The target is MGME1 from Nostoc, possibly a single domain of the protein.

Target sequence: MCPEASRPYWESIQPVLEQIDTVRLVEGSVFHHDLSYSGKVDCIASYQGIPCICEWKTADKPKGSIEHLYEHPLQLTAYIGAANEYYRDYGIQLKHALLVVAIPEMPAEVFWFESTVIKDYWEQWEKRVAEYWQRRSVWG

Starting nanobody, numbered sequentially along the chain: QVQLQESGGGLVQPGGSLRLSCAASGDTIGFYSLGWYRQSPGKQRELVATISAFGLIKHVYSVKGRFTISRENAKNAWYLQMNSLKPEDTGVYYCHARDLFGDESWGQGTQVTVSS

Structure prediction before any mutation:
């Protein structure tokens, strides 16, 4: 049972949860060995039949647009790259992401990331990783 | 889908040098992670070096300081400069490209033989 304070968030996301199947990973670790980063994903599953990373957030009000997600699209993209490398031998190949924002007393706000958008964010992610390793080389 | 062709292999004496090239066609390589792998007879294919789209380089320890990977996106190609070659470097060298979705392409392989 959810705590009373979290009930409005559960009710917000429940219709989206009904469209998720084929759960393959819950709160699982992902690694990208070539680029030396890692993370923990909320879920790998299918949304409306399409394999994806699924991540859950809460908010007081709708985000309204992808620009108001700040670093979340970049993080989701990093997770896709890591999951595809780390779980390659387990038949996982992801090209999409789902970000679900639970909002009290409202239906959840759903952000579906097409593979072309993911590819654009991957360029940004690789640049950030390259800058990180350049700084580590200088420092040590 | 990108297609890959290696060149530059051959027979060389210990201590010698070779430069392998990989030419790509069918797509541009700008956003690919690029690499070189090698396979000795009776052994599994092993990573030699990788270079990311933004120049992050990794080498297997046994070739560090002797081999240098580089990429030339304008020519749709990348290279492996192999110096101070040893008999244990003998094998078939494969170029490799992978995008973030895990789609991979491999070359046909080029033989490198290090012996006196």
């Amino acid at each position: 049972m959810c705590p009373e304070a979290s009930r409005p968030y559960w009710e917000s996301i429940q219709p989206v949860l009904e469209q998720i199947d084929t759960v393959r990973l819950v709160e699982g670790s992902v690694f990208h060995h070539d680029l030396s980063y890692s993370g923990k994903v909320d879920c790998i599953a299918s949304y409306q039949g399409i394999p994806c990373i699924c991540e859950w957030k809460t908010a007081d009000k709708p985000k309204g647009s992808i620009e108001h997600l700040y670093e979340h699209p970049l993080q989701l993209t990093a997770y896709i790259g890591a999951a595809n490398e780390y779980y390659r031998d387990y038949g996982i190949q992801l090209k999409h992401a789902l970000l679900v924002v639970a909002i009290p007393e409202m239906p959840a706000e759903v952000f579906w990331f097409e593979s072309t958008v993911i590819k654009d964010y991957w360029e940004q992610w690789e640049k950030r990783v390259a800058e990180y390793w350049q700084r580590r080389s200088v420092w040590g | 889908q990108v297609q890959l062709q290696e060149s530059g292999g051959g027979l060389v004496q210990p201590g010698g040098s070779l430069r392998l090239s990989c030419a790509a066609s069918g797509d541009t390589i700008g956003f690919y992670s690029l690499g070189w792998y090698r396979q000795s007879p009776g052994k599994q294919r092993e990573l030699v070096a990788t270079i990311s789209a933004f120049g992050l380089i990794k080498h297997v320890y046994s070739v560090k300081g002797r081999f240098t990977i580089s990429r030339e996106n304008a020519k749709n190609a990348w290279y492996l400069q192999m110096n101070s070659l040893k008999p244990e470097d003998t094998g078939v060298y494969y170029c490799h490209a992978r995008d973030l979705f895990g789609d991979e392409s491999w070359g046909q392989g080029t033989q490198v033989t290090v012996s006196s």

Every structure here, and every gain, loss or tie in binding, is computed rather than measured.

## Step 1: Ser52 and Glu104

The variant with threonine in place of Ser52 and aspartate in place of Glu104 is predicted to bind about as well as its parent, the starting design. Position 52, in CDR2, still only grazes the target, and the shorter acid in CDR3 keeps the salt bridge to target Arg88. Neither mutation is kept.

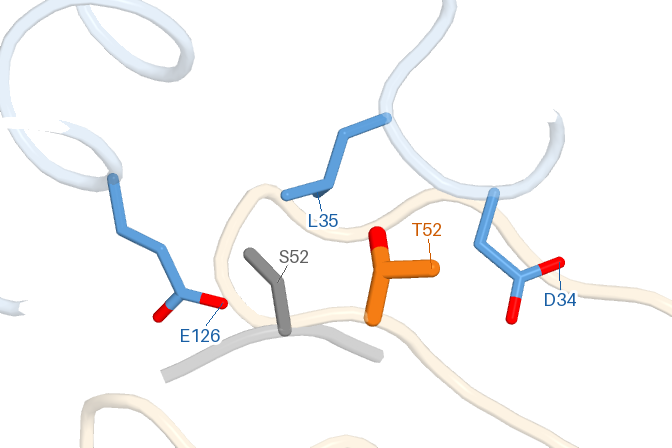
Threonine in place of Ser52 near target Asp34, Leu35 and Glu126, with the old side chain gray, the new orange and the target blue. The close-ups each come from a single predicted structure, whose polar contacts are dashed; the text counts only contacts that most of the models share.

## Step 2: Lys58 and Leu100

Next come histidine in place of Lys58 and threonine in place of Leu100. The prediction is reduced binding. In the parent, Lys58 hydrogen-bonds to the backbone of target His33 and Asp34, while Leu100 rests against target Lys119 and Trp122. The variant has no reliable modelled placement, so the cause stays open. The parent stands.

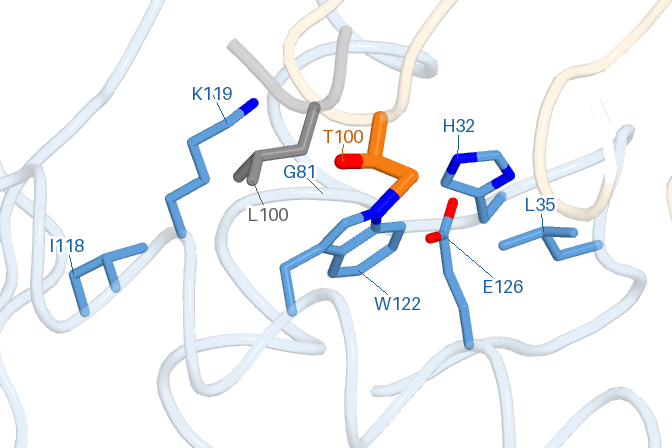
Threonine in place of Leu100, near target Ile118, Lys119 and Trp122.

## Step 3: Gly30

Against the parent, serine in place of Gly30 likely ties on binding. Neither residue at this CDR1 position makes lasting contact with the target, which may explain the indifference. Glycine stays.

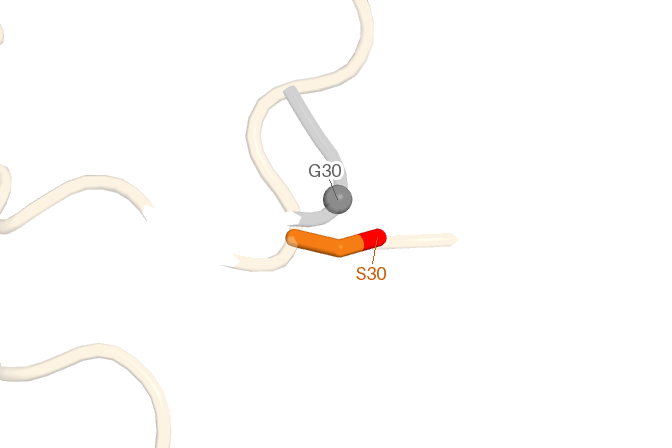
Serine in place of Gly30, with no target residue close enough to show.

## Step 4: Lys58 and Leu100

A variant with tyrosine in place of Lys58 and phenylalanine in place of Leu100 is built from the parent. It is predicted to be the weaker binder. Tyrosine lacks lysine's charge beside target Asp34, and phenylalanine needs more room beside Trp122. Either could matter, but the model finds no convincing arrangement to inspect. Both are dropped.

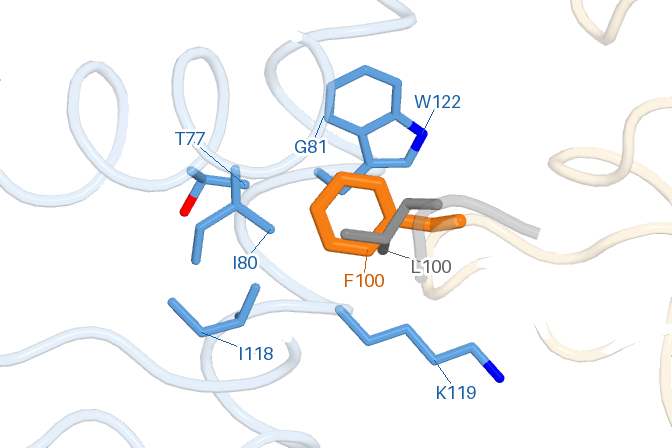
Phenylalanine in place of Leu100, near target Ile80, Ile118 and Trp122.

## Step 5: Ser52 and Phe101

The variant with glycine in place of Ser52 and methionine in place of Phe101 is predicted to bind worse. The parent's Phe101 lies against target Lys95, Ser115 and Ile118, where a flexible chain may fit less well than a flat ring. That is conjecture, since the variant's placement is uncertain and two residues change. Neither is retained.

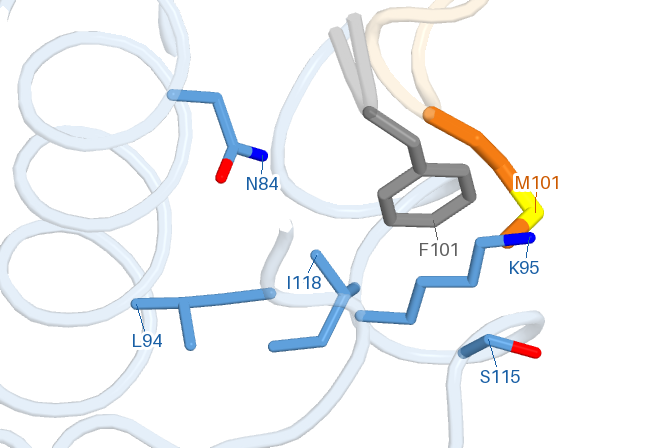
Methionine in place of Phe101, overlaid on the parent's pose near target Lys95, Ser115 and Ile118.

## Step 6: Phe101 and Asp103

This step examines leucine in place of Phe101 and glutamate in place of Asp103. The computed effect is reduced binding. The parent's Asp103 hydrogen-bonds to target Gln93 and pairs with Lys95. Lengthening it while removing the neighbouring ring may spoil the fit, though no dependable model of the complex emerges. The parent remains.

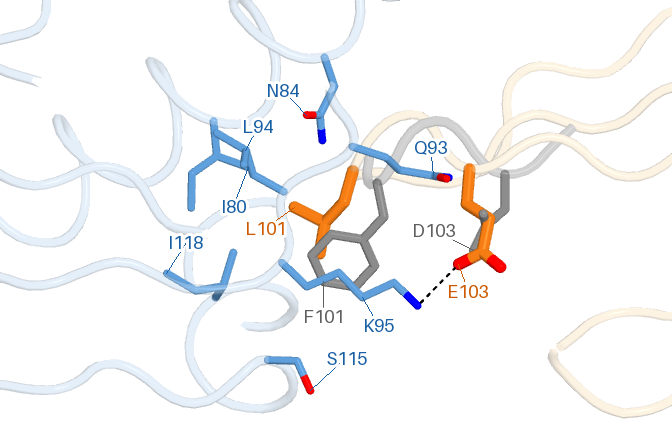
Leucine in place of Phe101 and glutamate in place of Asp103, near target Gln93, Lys95 and Ile118.

## Step 7: Ile29 and Leu56

Against the parent, valine in place of Ile29 with arginine in place of Leu56 likely wins on binding by a wide margin. Leu56 leans on target Leu35 and Trp133, whereas arginine, a long hydrogen-bond donor, reaches Ser36 and the His33 backbone. Val29 meets target Lys119 and Glu123, where isoleucine has no steady partner, and binder Tyr32 settles against target His32 and Asp34. The mutations share the credit, and this variant becomes the parent.

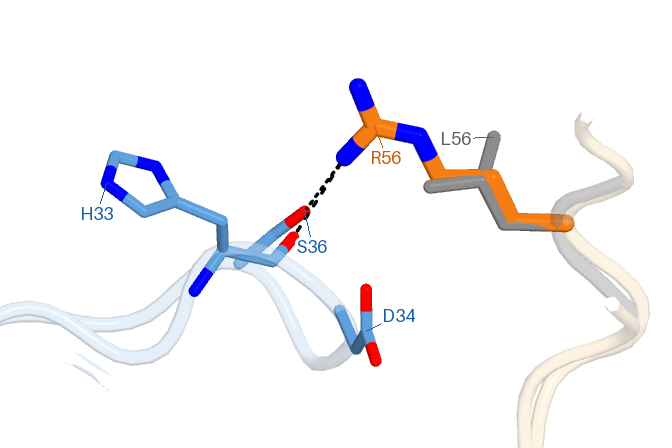
Arginine in place of Leu56 near target His33, Asp34 and Ser36, with the old binder overlaid on the new pose.

## Step 8: Gly30

Serine in place of Gly30 is now built into the new parent. The variant is predicted to be much the weaker binder. Glycine's light touch on target Trp122 disappears, as do Val29's contacts and the packing of binder Tyr32 on target His32. With CDR1 now engaged, the loop may need a shape that glycine permits more easily. Glycine is retained.

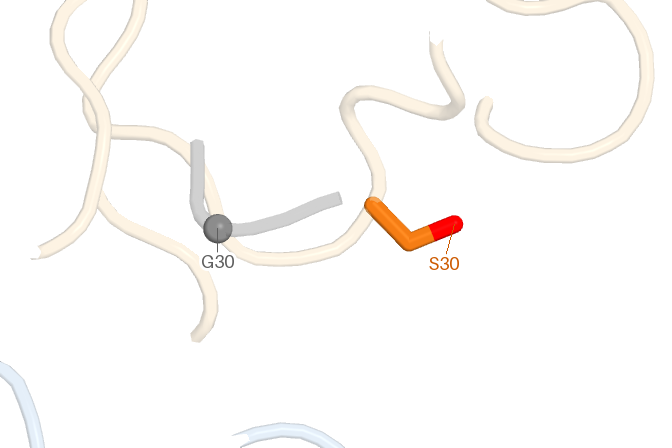
Serine in place of Gly30, with the old binder overlaid on the new pose and no target residue within range.

## Step 9: Leu100

The variant with proline in place of Leu100 is predicted to bind far worse and cannot be placed with confidence. Leu100 makes a backbone hydrogen bond to target Asn84 and lies against Lys119 and Trp122. Proline restricts the backbone and lacks an amide hydrogen, so it plausibly distorts this part of CDR3. It is discarded.

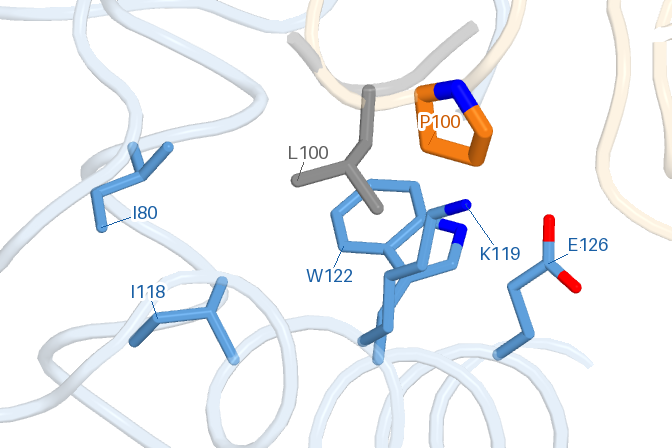
Proline in place of Leu100, overlaid on the parent's pose near target Ile118, Lys119 and Trp122.

## Step 10: Phe54

The mutation here is isoleucine in place of Phe54. The prediction is enhanced binding. Both side chains cover the hydrophobic patch of target Leu35, Val129, Ala130 and Trp133, but binder Ser52 now hydrogen-bonds to the backbone of target Asp34. The smaller residue may let CDR2 seat more closely. Ile54 joins the parent.

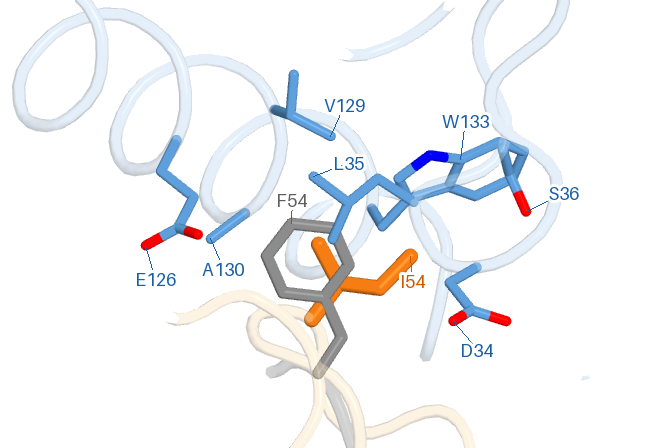
Isoleucine in place of Phe54, among target Leu35, Val129, Ala130 and Trp133.

## Step 11: Gly30

Against the updated parent, serine in place of Gly30 likely loses heavily on binding. Serine brushes target Glu126 instead of Trp122. Binder Phe31 gains contact with target Glu123 and Glu126, but Val29 leaves target Lys119 and Tyr32 leaves target His32 and Asp34. CDR1 again seems to shift unfavorably, and glycine stays.

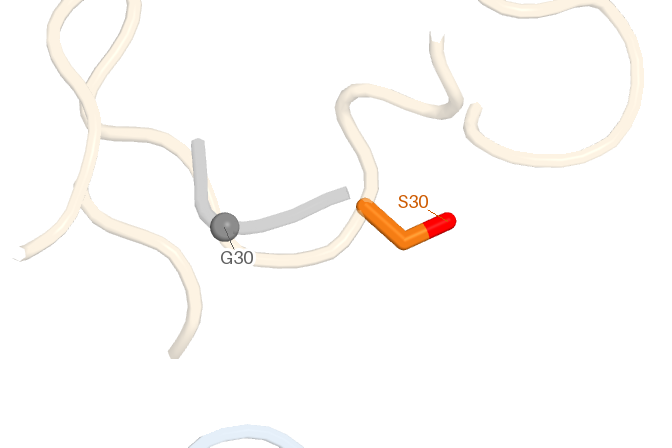
Serine in place of Gly30, with the old binder overlaid on the new pose and no target residue near enough to draw.

## Step 12: Ser52 and Ala53

A variant with threonine in place of Ser52 and serine in place of Ala53 is built from the parent. It is predicted to be the stronger binder. Ser53 keeps alanine's contact with target Glu126 and adds a hydrogen bond, a natural pairing of hydroxyl and carboxylate. Thr52 stays against target Asp34 but loses the backbone bond, and binder residues 54, 56 and 100 shed some contacts. The new bond may outweigh these losses, though Ser53 is not tested alone. Both mutations carry forward.

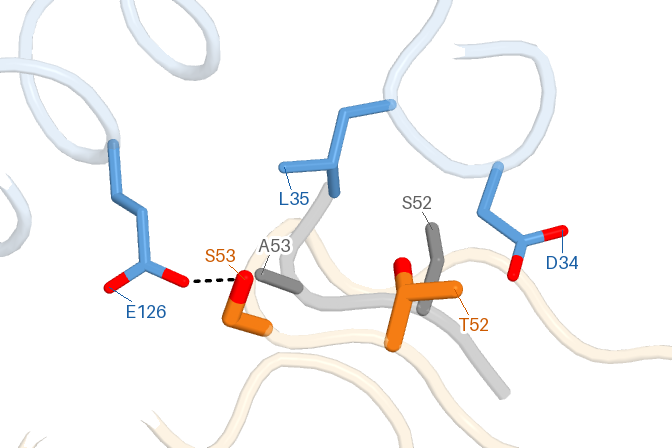
Threonine in place of Ser52 and serine in place of Ala53, near target Asp34, Leu35 and Glu126.

## Step 13: Ser33 and Leu100

The variant with arginine in place of Ser33 and valine in place of Leu100 is predicted to bind worse. Valine preserves leucine's contacts with target Asn84 and Trp122, and Arg33 turns a faint contact with target Asp34 into a salt bridge. However, binder Val29 and Tyr32 lose packing much as in step 11, which may cost more than the bridge gains. The pair is dropped.

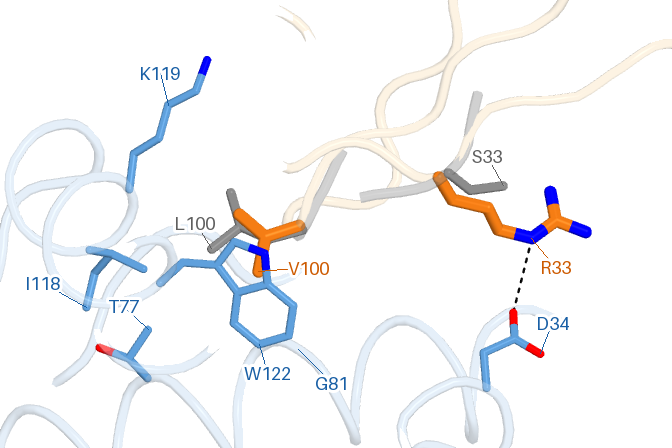
Arginine in place of Ser33 and valine in place of Leu100, near target Asp34, Lys119 and Trp122.

## Step 14: Ser53 and Asp103

This step tries aspartate in place of Ser53 and asparagine in place of Asp103. The computed effect is reduced binding. Asp53 replaces the hydrogen bond to target Glu126 with a like charge. Asn103 still bonds to target Gln93 but, being neutral, forfeits the salt bridge to Lys95. Either change could explain the loss, and neither is kept.

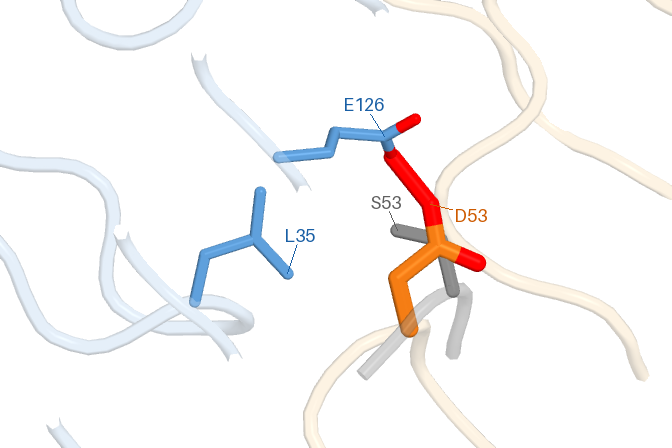
Aspartate in place of Ser53, beside target Leu35 and Glu126.

## Step 15: Arg56 and Arg98

Against the parent, glycine in place of Arg56 with serine in place of Arg98 likely loses badly on binding. The hydrogen bond from Arg56 to target Ser36 vanishes, along with the packing of Arg98 on target Arg88. Neither short replacement holds on to the target, and relieving the like-charge pairing with Arg88 apparently cannot compensate. Both arginines stay.

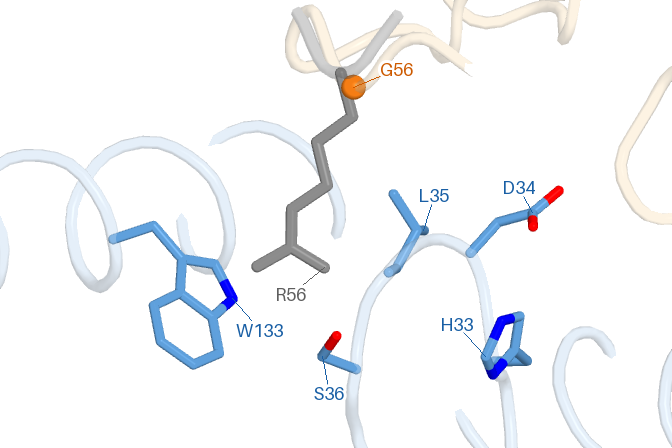
Glycine in place of Arg56, near target His33, Ser36 and Trp133.

## Step 16: Gly30 and Ser53

A variant with asparagine in place of Gly30 and glycine in place of Ser53 is built from the parent. It is predicted to be the weaker binder. Asn30 lies against target Lys119 and Trp122 and bonds to the Lys119 backbone, but binder Asp27 and Val29 lose their hold on that lysine. Gly53 gives up the hydrogen bond to target Glu126. These losses seem to outweigh the added contacts, and the parent stands.

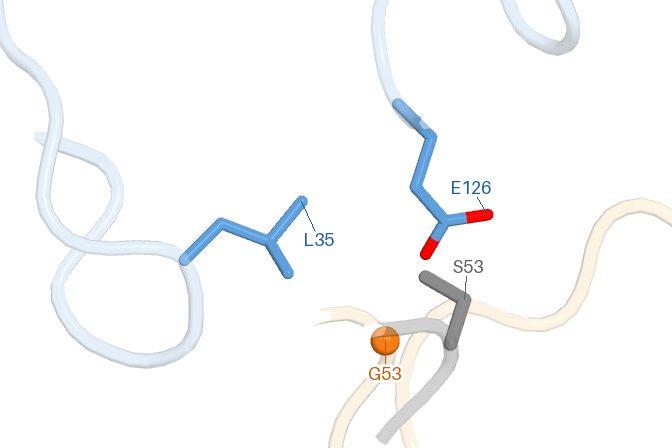
Glycine in place of Ser53, near target Leu35 and Glu126.

## Step 17: Leu100

The variant with valine in place of Leu100 is predicted to bind about as well. The backbone bond to target Asn84 and the packing on Trp122 both survive, so a smaller aliphatic residue seems sufficient. This points to Arg33 as the likelier liability in step 13. Leucine is retained.

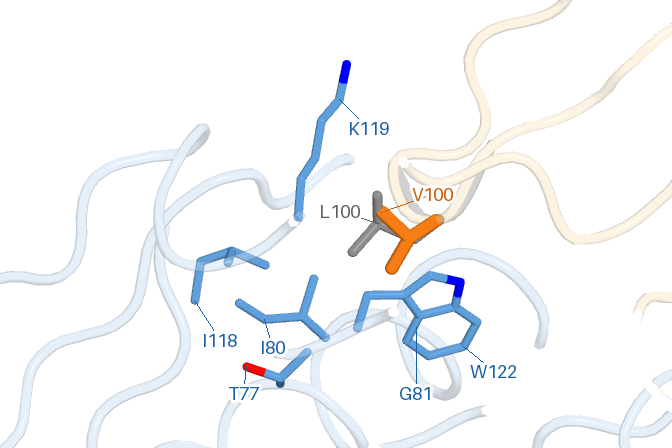
Valine in place of Leu100, near target Ile118, Lys119 and Trp122.

## The resulting design

The best design comes from step 12 and carries Val29, Thr52, Ser53, Ile54 and Arg56. It is predicted to bind far better than the start, with a confidently modelled interface.

Final sequence: QVQLQESGGGLVQPGGSLRLSCAASGDTVGFYSLGWYRQSPGKQRELVATITSIGRIKHVYSVKGRFTISRENAKNAWYLQMNSLKPEDTGVYYCHARDLFGDESWGQGTQVTVSS

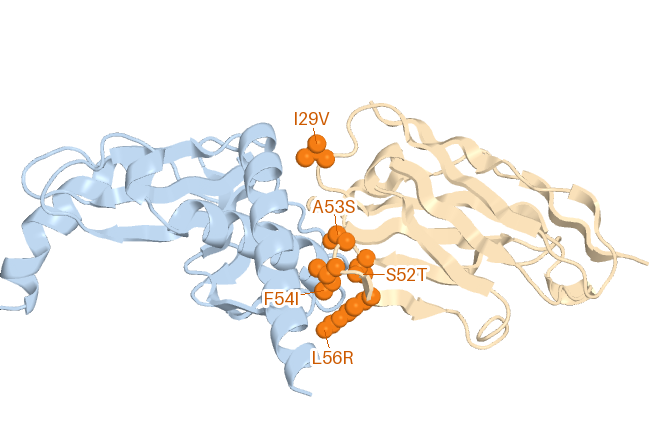
The final complex, with the target pale blue, the binder pale orange and the side chains that differ from the start as orange spheres.

In CDR2, the predictions favor a compact hydrophobic residue at 54 against target Leu35, Val129 and Ala130, a small hydroxyl at 53 for Glu126, and a long donor at 56 for Ser36. Binder Thr52 and Lys58 meet target Asp34, the lysine through a salt bridge.

In CDR3, they favor leucine or valine at 100 against target Trp122, with its backbone bonded to Asn84. Binder Phe101 fills the site around target Ile80 and Ile118, Asp103 pairs with Lys95, and Arg98 rests on Arg88. Those binder residues change only in paired mutations, so their individual worth is uncertain.

In CDR1, they favor keeping Gly30, with Asp27 and Val29 on target Lys119 and Tyr32 against target His32, Asp34, Leu35 and Trp122. They argue against serine at 30 once this loop is engaged, proline at 100 and, less firmly, an acid facing Glu126 or arginine at 33. Even a new salt bridge can accompany weaker predicted binding when neighbouring residues lose their packing.